# Nanobody substitutions against TonB

The target was the energy transducer TonB from Parashewanella hymeniacidonis.

Target sequence: MPINAAGKFNQYWITEKDQQNTILTLKQRNLLQKHSVKVVATYLVDSNGNVYDVKITESNGEGLFAEKVKLSLQRRVYKPAKTNPNRQPVYNRSQAEFAINKK

Starting nanobody, numbered sequentially rather than by an antibody scheme: QVQLQESGGGLVQAGGSLRLSCAASRSIFGLVSRNWYRQPPGMQRELVATIHNDDSTEYADSVKGRFTISRDRARNTVYLQMNSLKPEDTGVYYCNALVQLGLTFRFEEYWGQGTQVTVSS

Predicted structure:
Amino acid sequence: MPINAAGKFNQYWITEKDQQNTILTLKQRNLLQKHSVKVVATYLVDSNGNVYDVKITESNGEGLFAEKVKLSLQRRVYKPAKTNPNRQPVYNRSQAEFAINKK
Amino acid sequence: QVQLQESGGGLVQAGGSLRLSCAASRSIFGLVSRNWYRQPPGMQRELVATIHNDDSTEYADSVKGRFTISRDRARNTVYLQMNSLKPEDTGVYYCNALVQLGLTFRFEEYWGQGTQVTVSS
Repeated sequence: MPINAAGKFNQYWITEKDQQNTILTLKQRNLLQKHSVKVVATYLVDSNGNVYDVKITESNGEGLFAEKVKLSLQRRVYKPAKTNPNRQPVYNRSQAEFAINKK
Repeated sequence: QVQLQESGGGLVQAGGSLRLSCAASRSIFGLVSRNWYRQPPGMQRELVATIHNDDSTEYADSVKGRFTISRDRARNTVYLQMNSLKPEDTGVYYCNALVQLGLTFRFEEYWGQGTQVTVSS
């Protein structure tokens, strides 16, 4: 039975594998020139540390970054934290921020 | 810190050609794309051409079929071949590199100082 991590995600799961797409489209690039983009997603981490049920719940990115966040999370793999020997499945809420740093 | 230097700008008659170069001071870790922008007199800077890290390219509609972006990875240099030039292509041309910072969704831009291209009728 999955439980809500409620801000304690790192007590259950630790990132083991993470991948990032290095390509930004012209539309994504142009939007980031105007402002940063925040994408909030919820997802399930199962007993094997794999990500499922990814849903975008908030974004100011006009939909341009939703797929990138979904793919990033779907490809992520977690291992159980030391405090989670029973591999408890959890729902998590996370936020990604895309930005071009200004000098 | 990566530094970009443009060269190849100048004065050319309409219908002519120019080739711009942009050399990077070293190979660029975390590269997303190399880009050319231009700023026509009295106007905002606009994207002209992009070459992504996988060598795919994109162009502004106003230059498709006339301009070609290319890359020499060994020299850390990108080029913009500009053919069939028109007076409306006049402006300062800037090269740009977009870089991703580590395992984050944060990016940095590196800009050259610009090179003037003037197309006379």

All structures and changes in binding were computed predictions, and none was confirmed by measurement.

## E58N, L101I and F107Y

Introducing E58N, L101I and F107Y into the binder decreased its predicted affinity. In CDR3, Phe107 had rested against target Leu24, Leu32 and Ile100. Tyrosine kept the backbone hydrogen bonds to target Ala99 and Asn101 and added one to the Thr22 backbone, but lost Leu32. Binder positions 58 and 101 kept their contacts. A hydroxyl may suit this greasy patch poorly, though it was not tested alone. The starting sequence remained the working design.

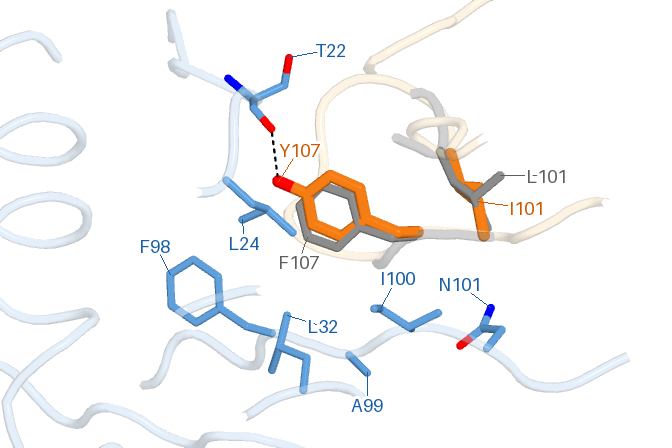
F107Y and L101I near target Thr22, Leu24, Leu32 and Asn101, with old side chains gray, new ones orange and target residues blue. These views use one predicted model apiece and draw its polar contacts as dashes; only those that persist from model to model count as bonds in the text.

## L31G, L103I and Y110V

L31G, L103I and Y110V were a probable wash in the model. Gly31 in CDR1 gave up a glancing contact with target Thr22, the backbone of Ile103 in CDR3 hydrogen-bonded to target Gln20, and binder position 110 had no lasting contact either way. These side chains seemed to matter little, and none was adopted.

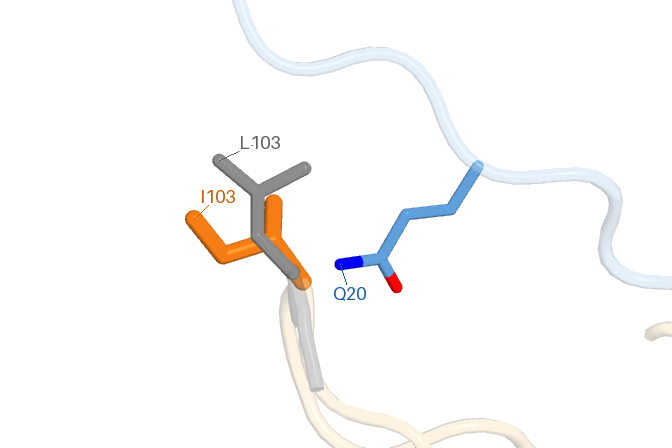
L103I beside target Gln20.

## L98Y, F107L and E109I

The L98Y, F107L and E109I form was predicted to grip the target far less tightly and was dropped. It could not be placed reliably, so only the original CDR3 contacts offered clues. Leu98 had lain against target Leu24, Arg29 and Ile100, while binder Glu109 had formed a salt bridge with target Arg29 and a hydrogen bond with Gln33. Isoleucine could supply neither bond, but any of the substitutions might have been responsible.

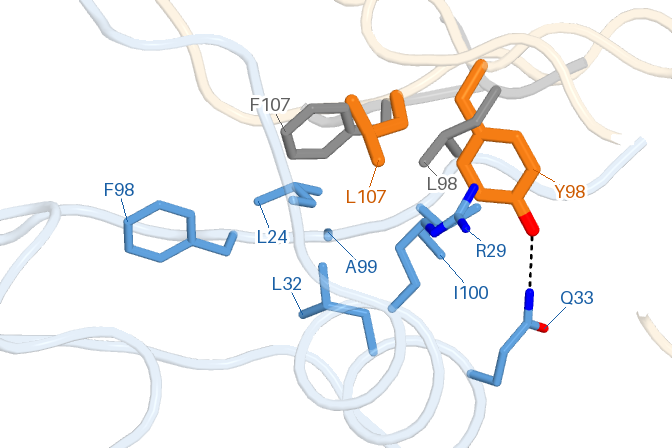
F107L and L98Y among target Leu24, Arg29, Leu32 and Ile100.

## L98Y, L101I and R106V

With L98Y, L101I and R106V, the binder fell far below the working design in predicted binding, again without a dependable pose. Valine could not reproduce the side-chain hydrogen bonding of Arg106, which had engaged target Asn101. Sharing L98Y with the previous variant cast suspicion on a hydroxyl near target Leu24 and Ile100, without proving the point. The variant was discarded.

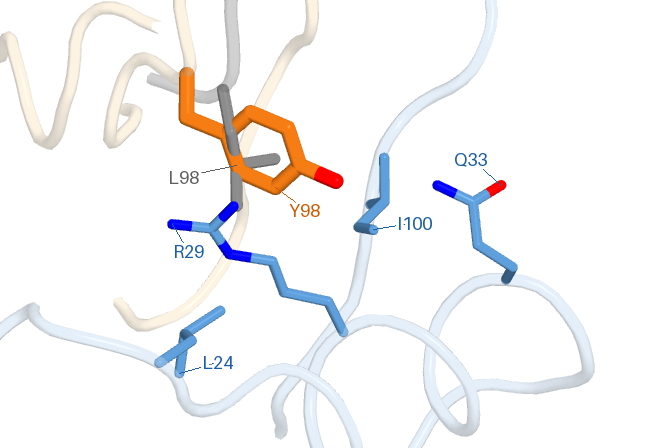
L98Y near target Leu24, Arg29, Gln33 and Ile100.

## F105W

Once the binder acquired F105W, the complex was expected to be more stable. This CDR3 phenylalanine had contacted target Gln20, Ala96 and Phe98. Tryptophan traded Ala96 for Asn21 and Lys68 and kept the backbone bond to target Ala99. Target Arg29 gained a hydrogen bond from binder Ser33 but lost its bonds to binder Tyr37, Asn96 and Glu109. The larger ring's reach apparently outweighed those losses, and F105W entered the working design.

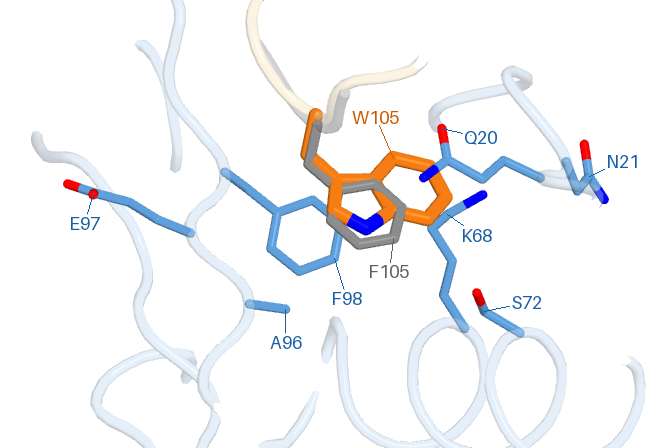
F105W with target Gln20, Asn21, Lys68 and Phe98.

## L98F

Checked in silico, L98F looked like a downgrade and was set aside. The ring added target Leu24 to the existing Arg29 and Ile100 contacts, but binder Trp105 lost touch with target Asn21. In this background, extra bulk may have disturbed the seating of CDR3.

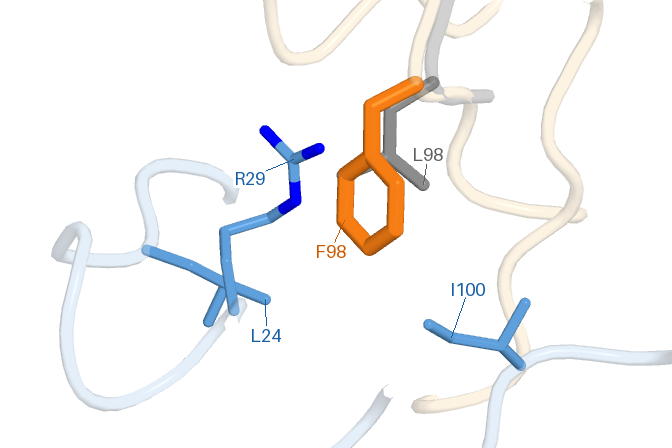
L98F against target Leu24, Arg29 and Ile100.

## V32F

Introducing V32F into CDR1 lowered the computed affinity. Valine had touched target Thr22, and phenylalanine also reached Ile23 and Leu24. However, binder Gln100 lost target Thr22, and binder Trp105 exchanged target Gln20 for Leu24, suggesting that the ring crowded CDR3. Val32 stayed.

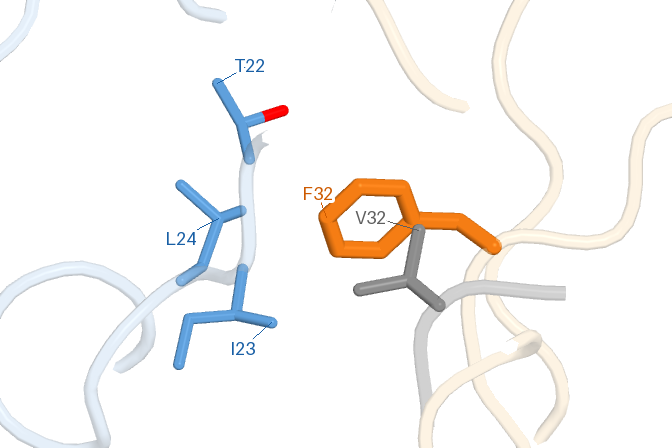
V32F along target Thr22, Ile23 and Leu24.

## T50M

T50M was a probable improvement in modelled binding. In CDR2, threonine had only grazed target Leu26 and Arg29, whereas the longer, flexible methionine settled against both. Target Arg29 also regained its hydrogen bonds to binder Tyr37 and Asn96 and its salt bridge to Glu109. Methionine may have filled a gap and steadied the arginine among its partners. It was carried forward.

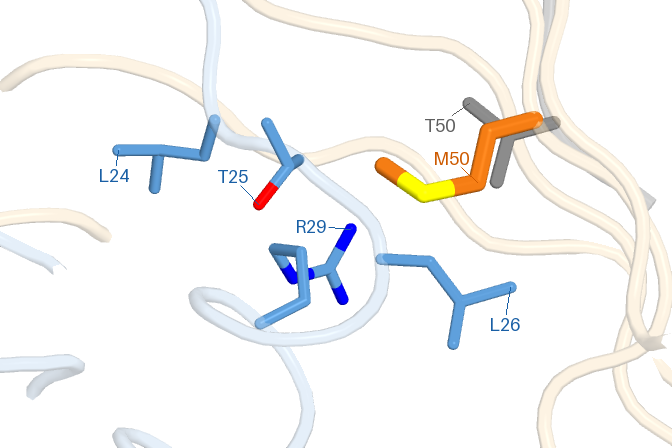
T50M beside target Thr25, Leu26 and Arg29.

## L98F, Q100A and R106Q

The L98F, Q100A and R106Q form was predicted to grip the target more tightly and became the working design. Binder Phe98 added contact with target Leu24. Binder Ala100 stayed against target Thr22 but gave up a hydrogen bond to Gln20. Binder Gln106 bonded to the backbone of target Glu97, replacing a salt bridge to that residue and a hydrogen bond to Asn101.

Binder Trp105 also gained target Val69, Ser72 and a hydrogen bond to the Asn21 backbone. Since L98F alone had fared worse, the accompanying substitutions or Met50 may have helped the loop accommodate it.

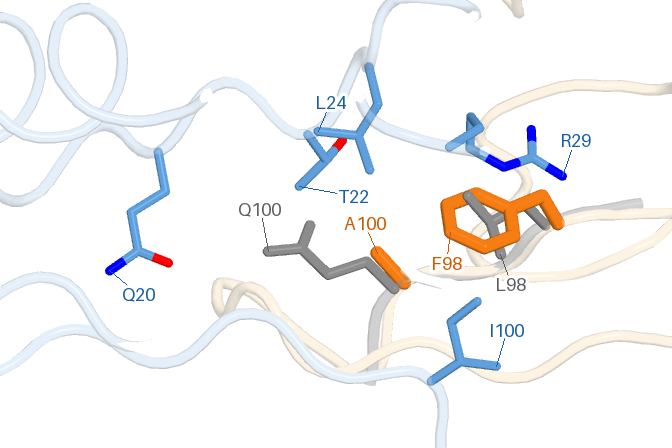
L98F and Q100A with target Gln20, Thr22, Leu24, Arg29 and Ile100.

## S56T, G102S and T104N

With S56T, G102S and T104N, the modelled binder performed like the working design, which was retained. Binder positions 56 in CDR2 and 102 in CDR3 made no sustained contact, and position 104 only skimmed the target. Binder Trp105 lost target Thr22, Val69 and its bond to Asn21, at no evident cost.

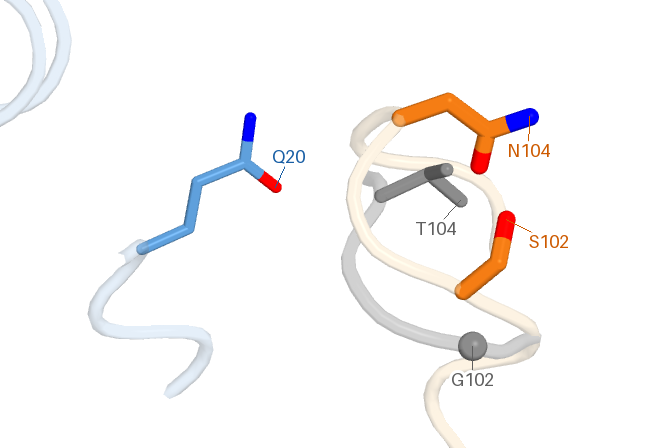
T104N and G102S near target Gln20.

## I28F

With I28F, the complex was expected to be about as stable as before. Neither side chain at this CDR1 position engaged the target consistently, so the ring presumably had nothing to add. Ile28 was kept.

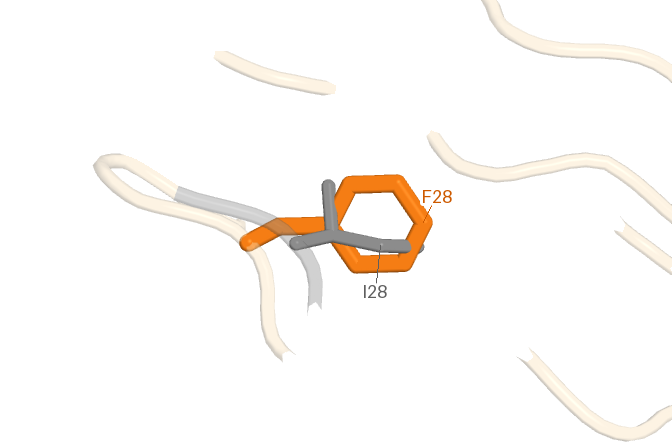
I28F, with no target residue close enough to be drawn.

## F107W

In silico, F107W looked like a large downgrade and was rejected. Tryptophan kept target Leu24, Leu32 and the backbone pairing and reached target Thr22 and Phe98, but lost Ile100. Binder Trp105 also lost target Thr22. Like tyrosine earlier, the new ring bonded to the Thr22 backbone while leaving part of the hydrophobic patch, which suggested that phenylalanine fitted it more closely.

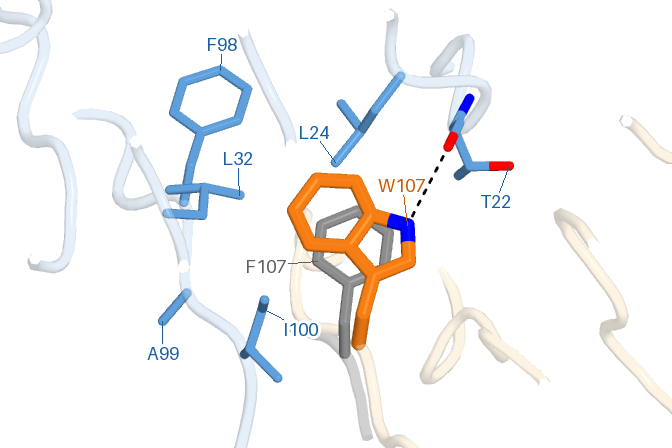
F107W among target Thr22, Leu24, Leu32, Phe98 and Ile100.

## V32L, A100L and Q106H

Introducing V32L, A100L and Q106H sharply decreased predicted affinity. Both leucines touched target Thr22, as their smaller predecessors had, and His106 lay against and hydrogen-bonded to target Glu97. Binder Trp105 lost target Val69 and its Asn21 bond, but similar losses had been harmless before, so the contacts did not explain the size of the drop. Crowding around Thr22 was one possibility. The working design was unchanged.

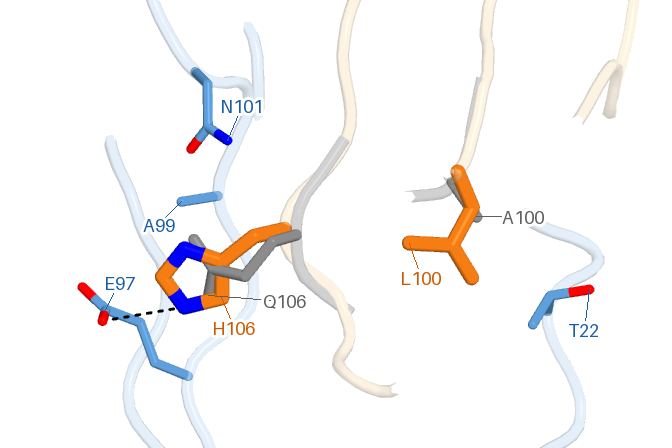
Q106H and A100L with target Thr22, Glu97, Ala99 and Asn101.

## D54N

D54N was computed to be a probable wash and was not kept. In CDR2, asparagine made fuller contact with target Ile23 than aspartate had, and the backbone of binder Leu103 bonded to target Gln20. The negative charge appeared dispensable.

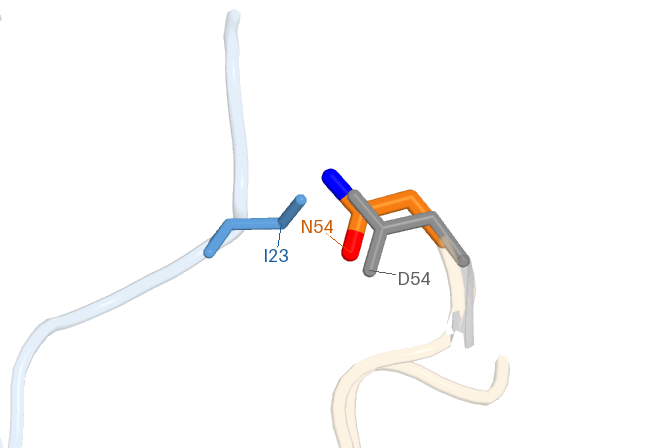
D54N beside target Ile23.

## E58R, F98Q and Q106E

The E58R, F98Q and Q106E form was predicted to hold the target far less tightly and was dropped. No trustworthy pose emerged. Glutamine replaced a ring seated against target Leu24, Arg29 and Ile100, arginine reversed the charge beside target Thr25 and Leu26, and glutamate put an acid near target Glu97. Lost hydrophobic packing and charge repulsion were both plausible causes.

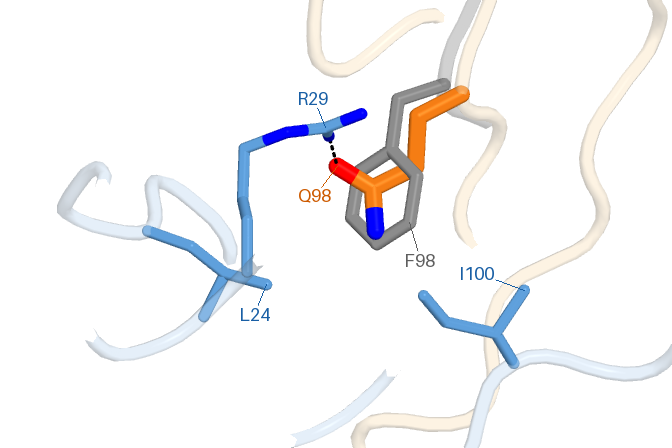
F98Q near target Leu24, Arg29 and Ile100.

## E58Q

Assessed computationally, the E58Q binder roughly matched the working design. Glutamine in CDR2 preserved the contact with target Thr25 and the hydrogen bond to the Leu26 backbone, so neither seemed to need a charge. Glu58 stayed.

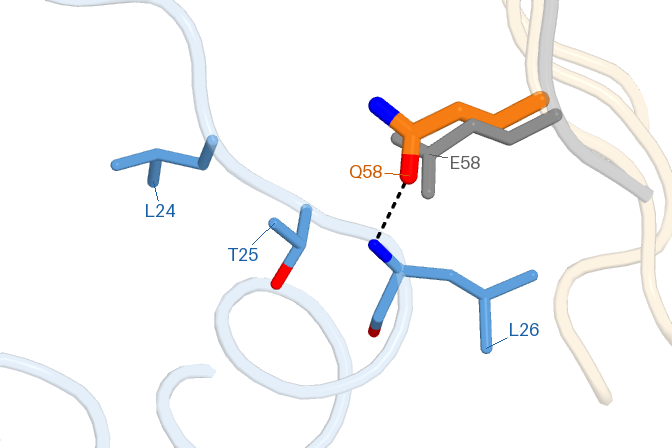
E58Q alongside target Leu24, Thr25 and Leu26.

## W105F

With the reversion W105F, the complex was expected to be less stable. Phenylalanine kept target Gln20, Lys68 and Phe98 but lost Thr22, Val69, Ser72 and Ala96, and it had no ring NH to offer the Asn21 backbone. This supported the value of the larger indole, and Trp105 was retained.

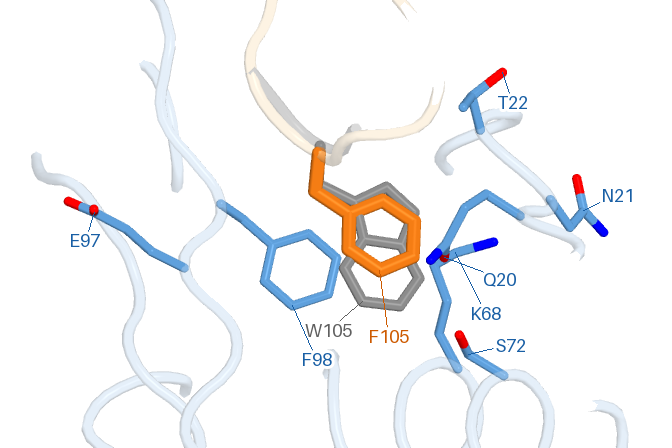
W105F with target Gln20, Asn21, Lys68, Ser72 and Phe98.

## S33Y, E58A and Q106R

Checked in silico, S33Y, E58A and Q106R looked like a severe downgrade and were rejected. The binding pose was uncertain. Ser33 in CDR1 had hydrogen-bonded to target Arg29, where tyrosine may have been too bulky, and alanine removed most of the side chain beside target Thr25. Arginine at binder position 106 had been tolerated earlier, making it a less likely cause.

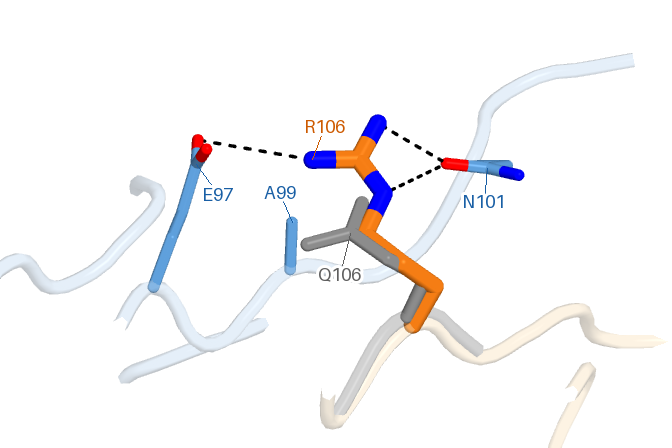
Q106R near target Glu97, Ala99 and Asn101.

## The design with T50M, L98F, Q100A, F105W and R106Q

The best design overall carried these five substitutions and was predicted to bind far better than the starting nanobody.

Final sequence: QVQLQESGGGLVQAGGSLRLSCAASRSIFGLVSRNWYRQPPGMQRELVAMIHNDDSTEYADSVKGRFTISRDRARNTVYLQMNSLKPEDTGVYYCNAFVALGLTWQFEEYWGQGTQVTVSS

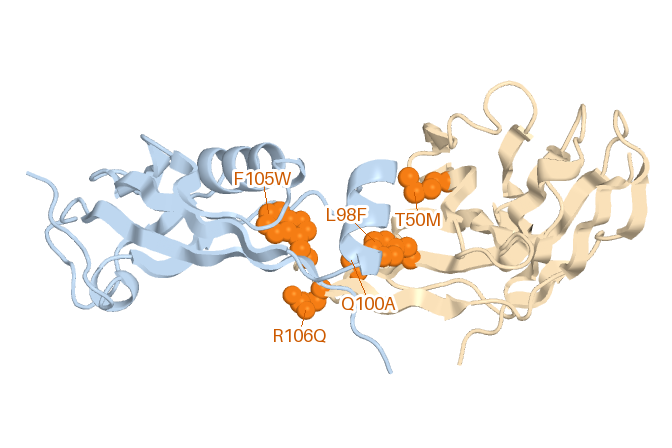
The whole final complex, with the target pale blue, the binder pale orange and side chains that differ from the start as orange spheres.

## What the predictions favored

The predictions favored a CDR3 that paired its backbone with target Ala99 and Asn101 and presented well-fitted aromatic rings. Binder position 105 did best as tryptophan, spanning the target's Gln20 loop, Lys68 helix and Phe98 strand. Binder position 107 did best as phenylalanine, against target Leu24, Leu32 and Ile100. Binder position 98 suited a nonpolar side chain, with phenylalanine favored only alongside Met50, Ala100 and Gln106.

Target Arg29 was best served by packing from binder Met50, hydrogen bonds from Ser33, Asn35, Tyr37 and Asn96, and a salt bridge from Glu109.

The models disfavored tryptophan at binder position 107 and phenylalanine at 32, even though both made new contacts. Less certainly, because the substitutions came in groups, they disfavored polar groups at 98, bulk at 33 or 100, and loss of the acid at 109. Peripheral substitutions, or swapping acid for amide at 54 or 58, offered no predicted gain.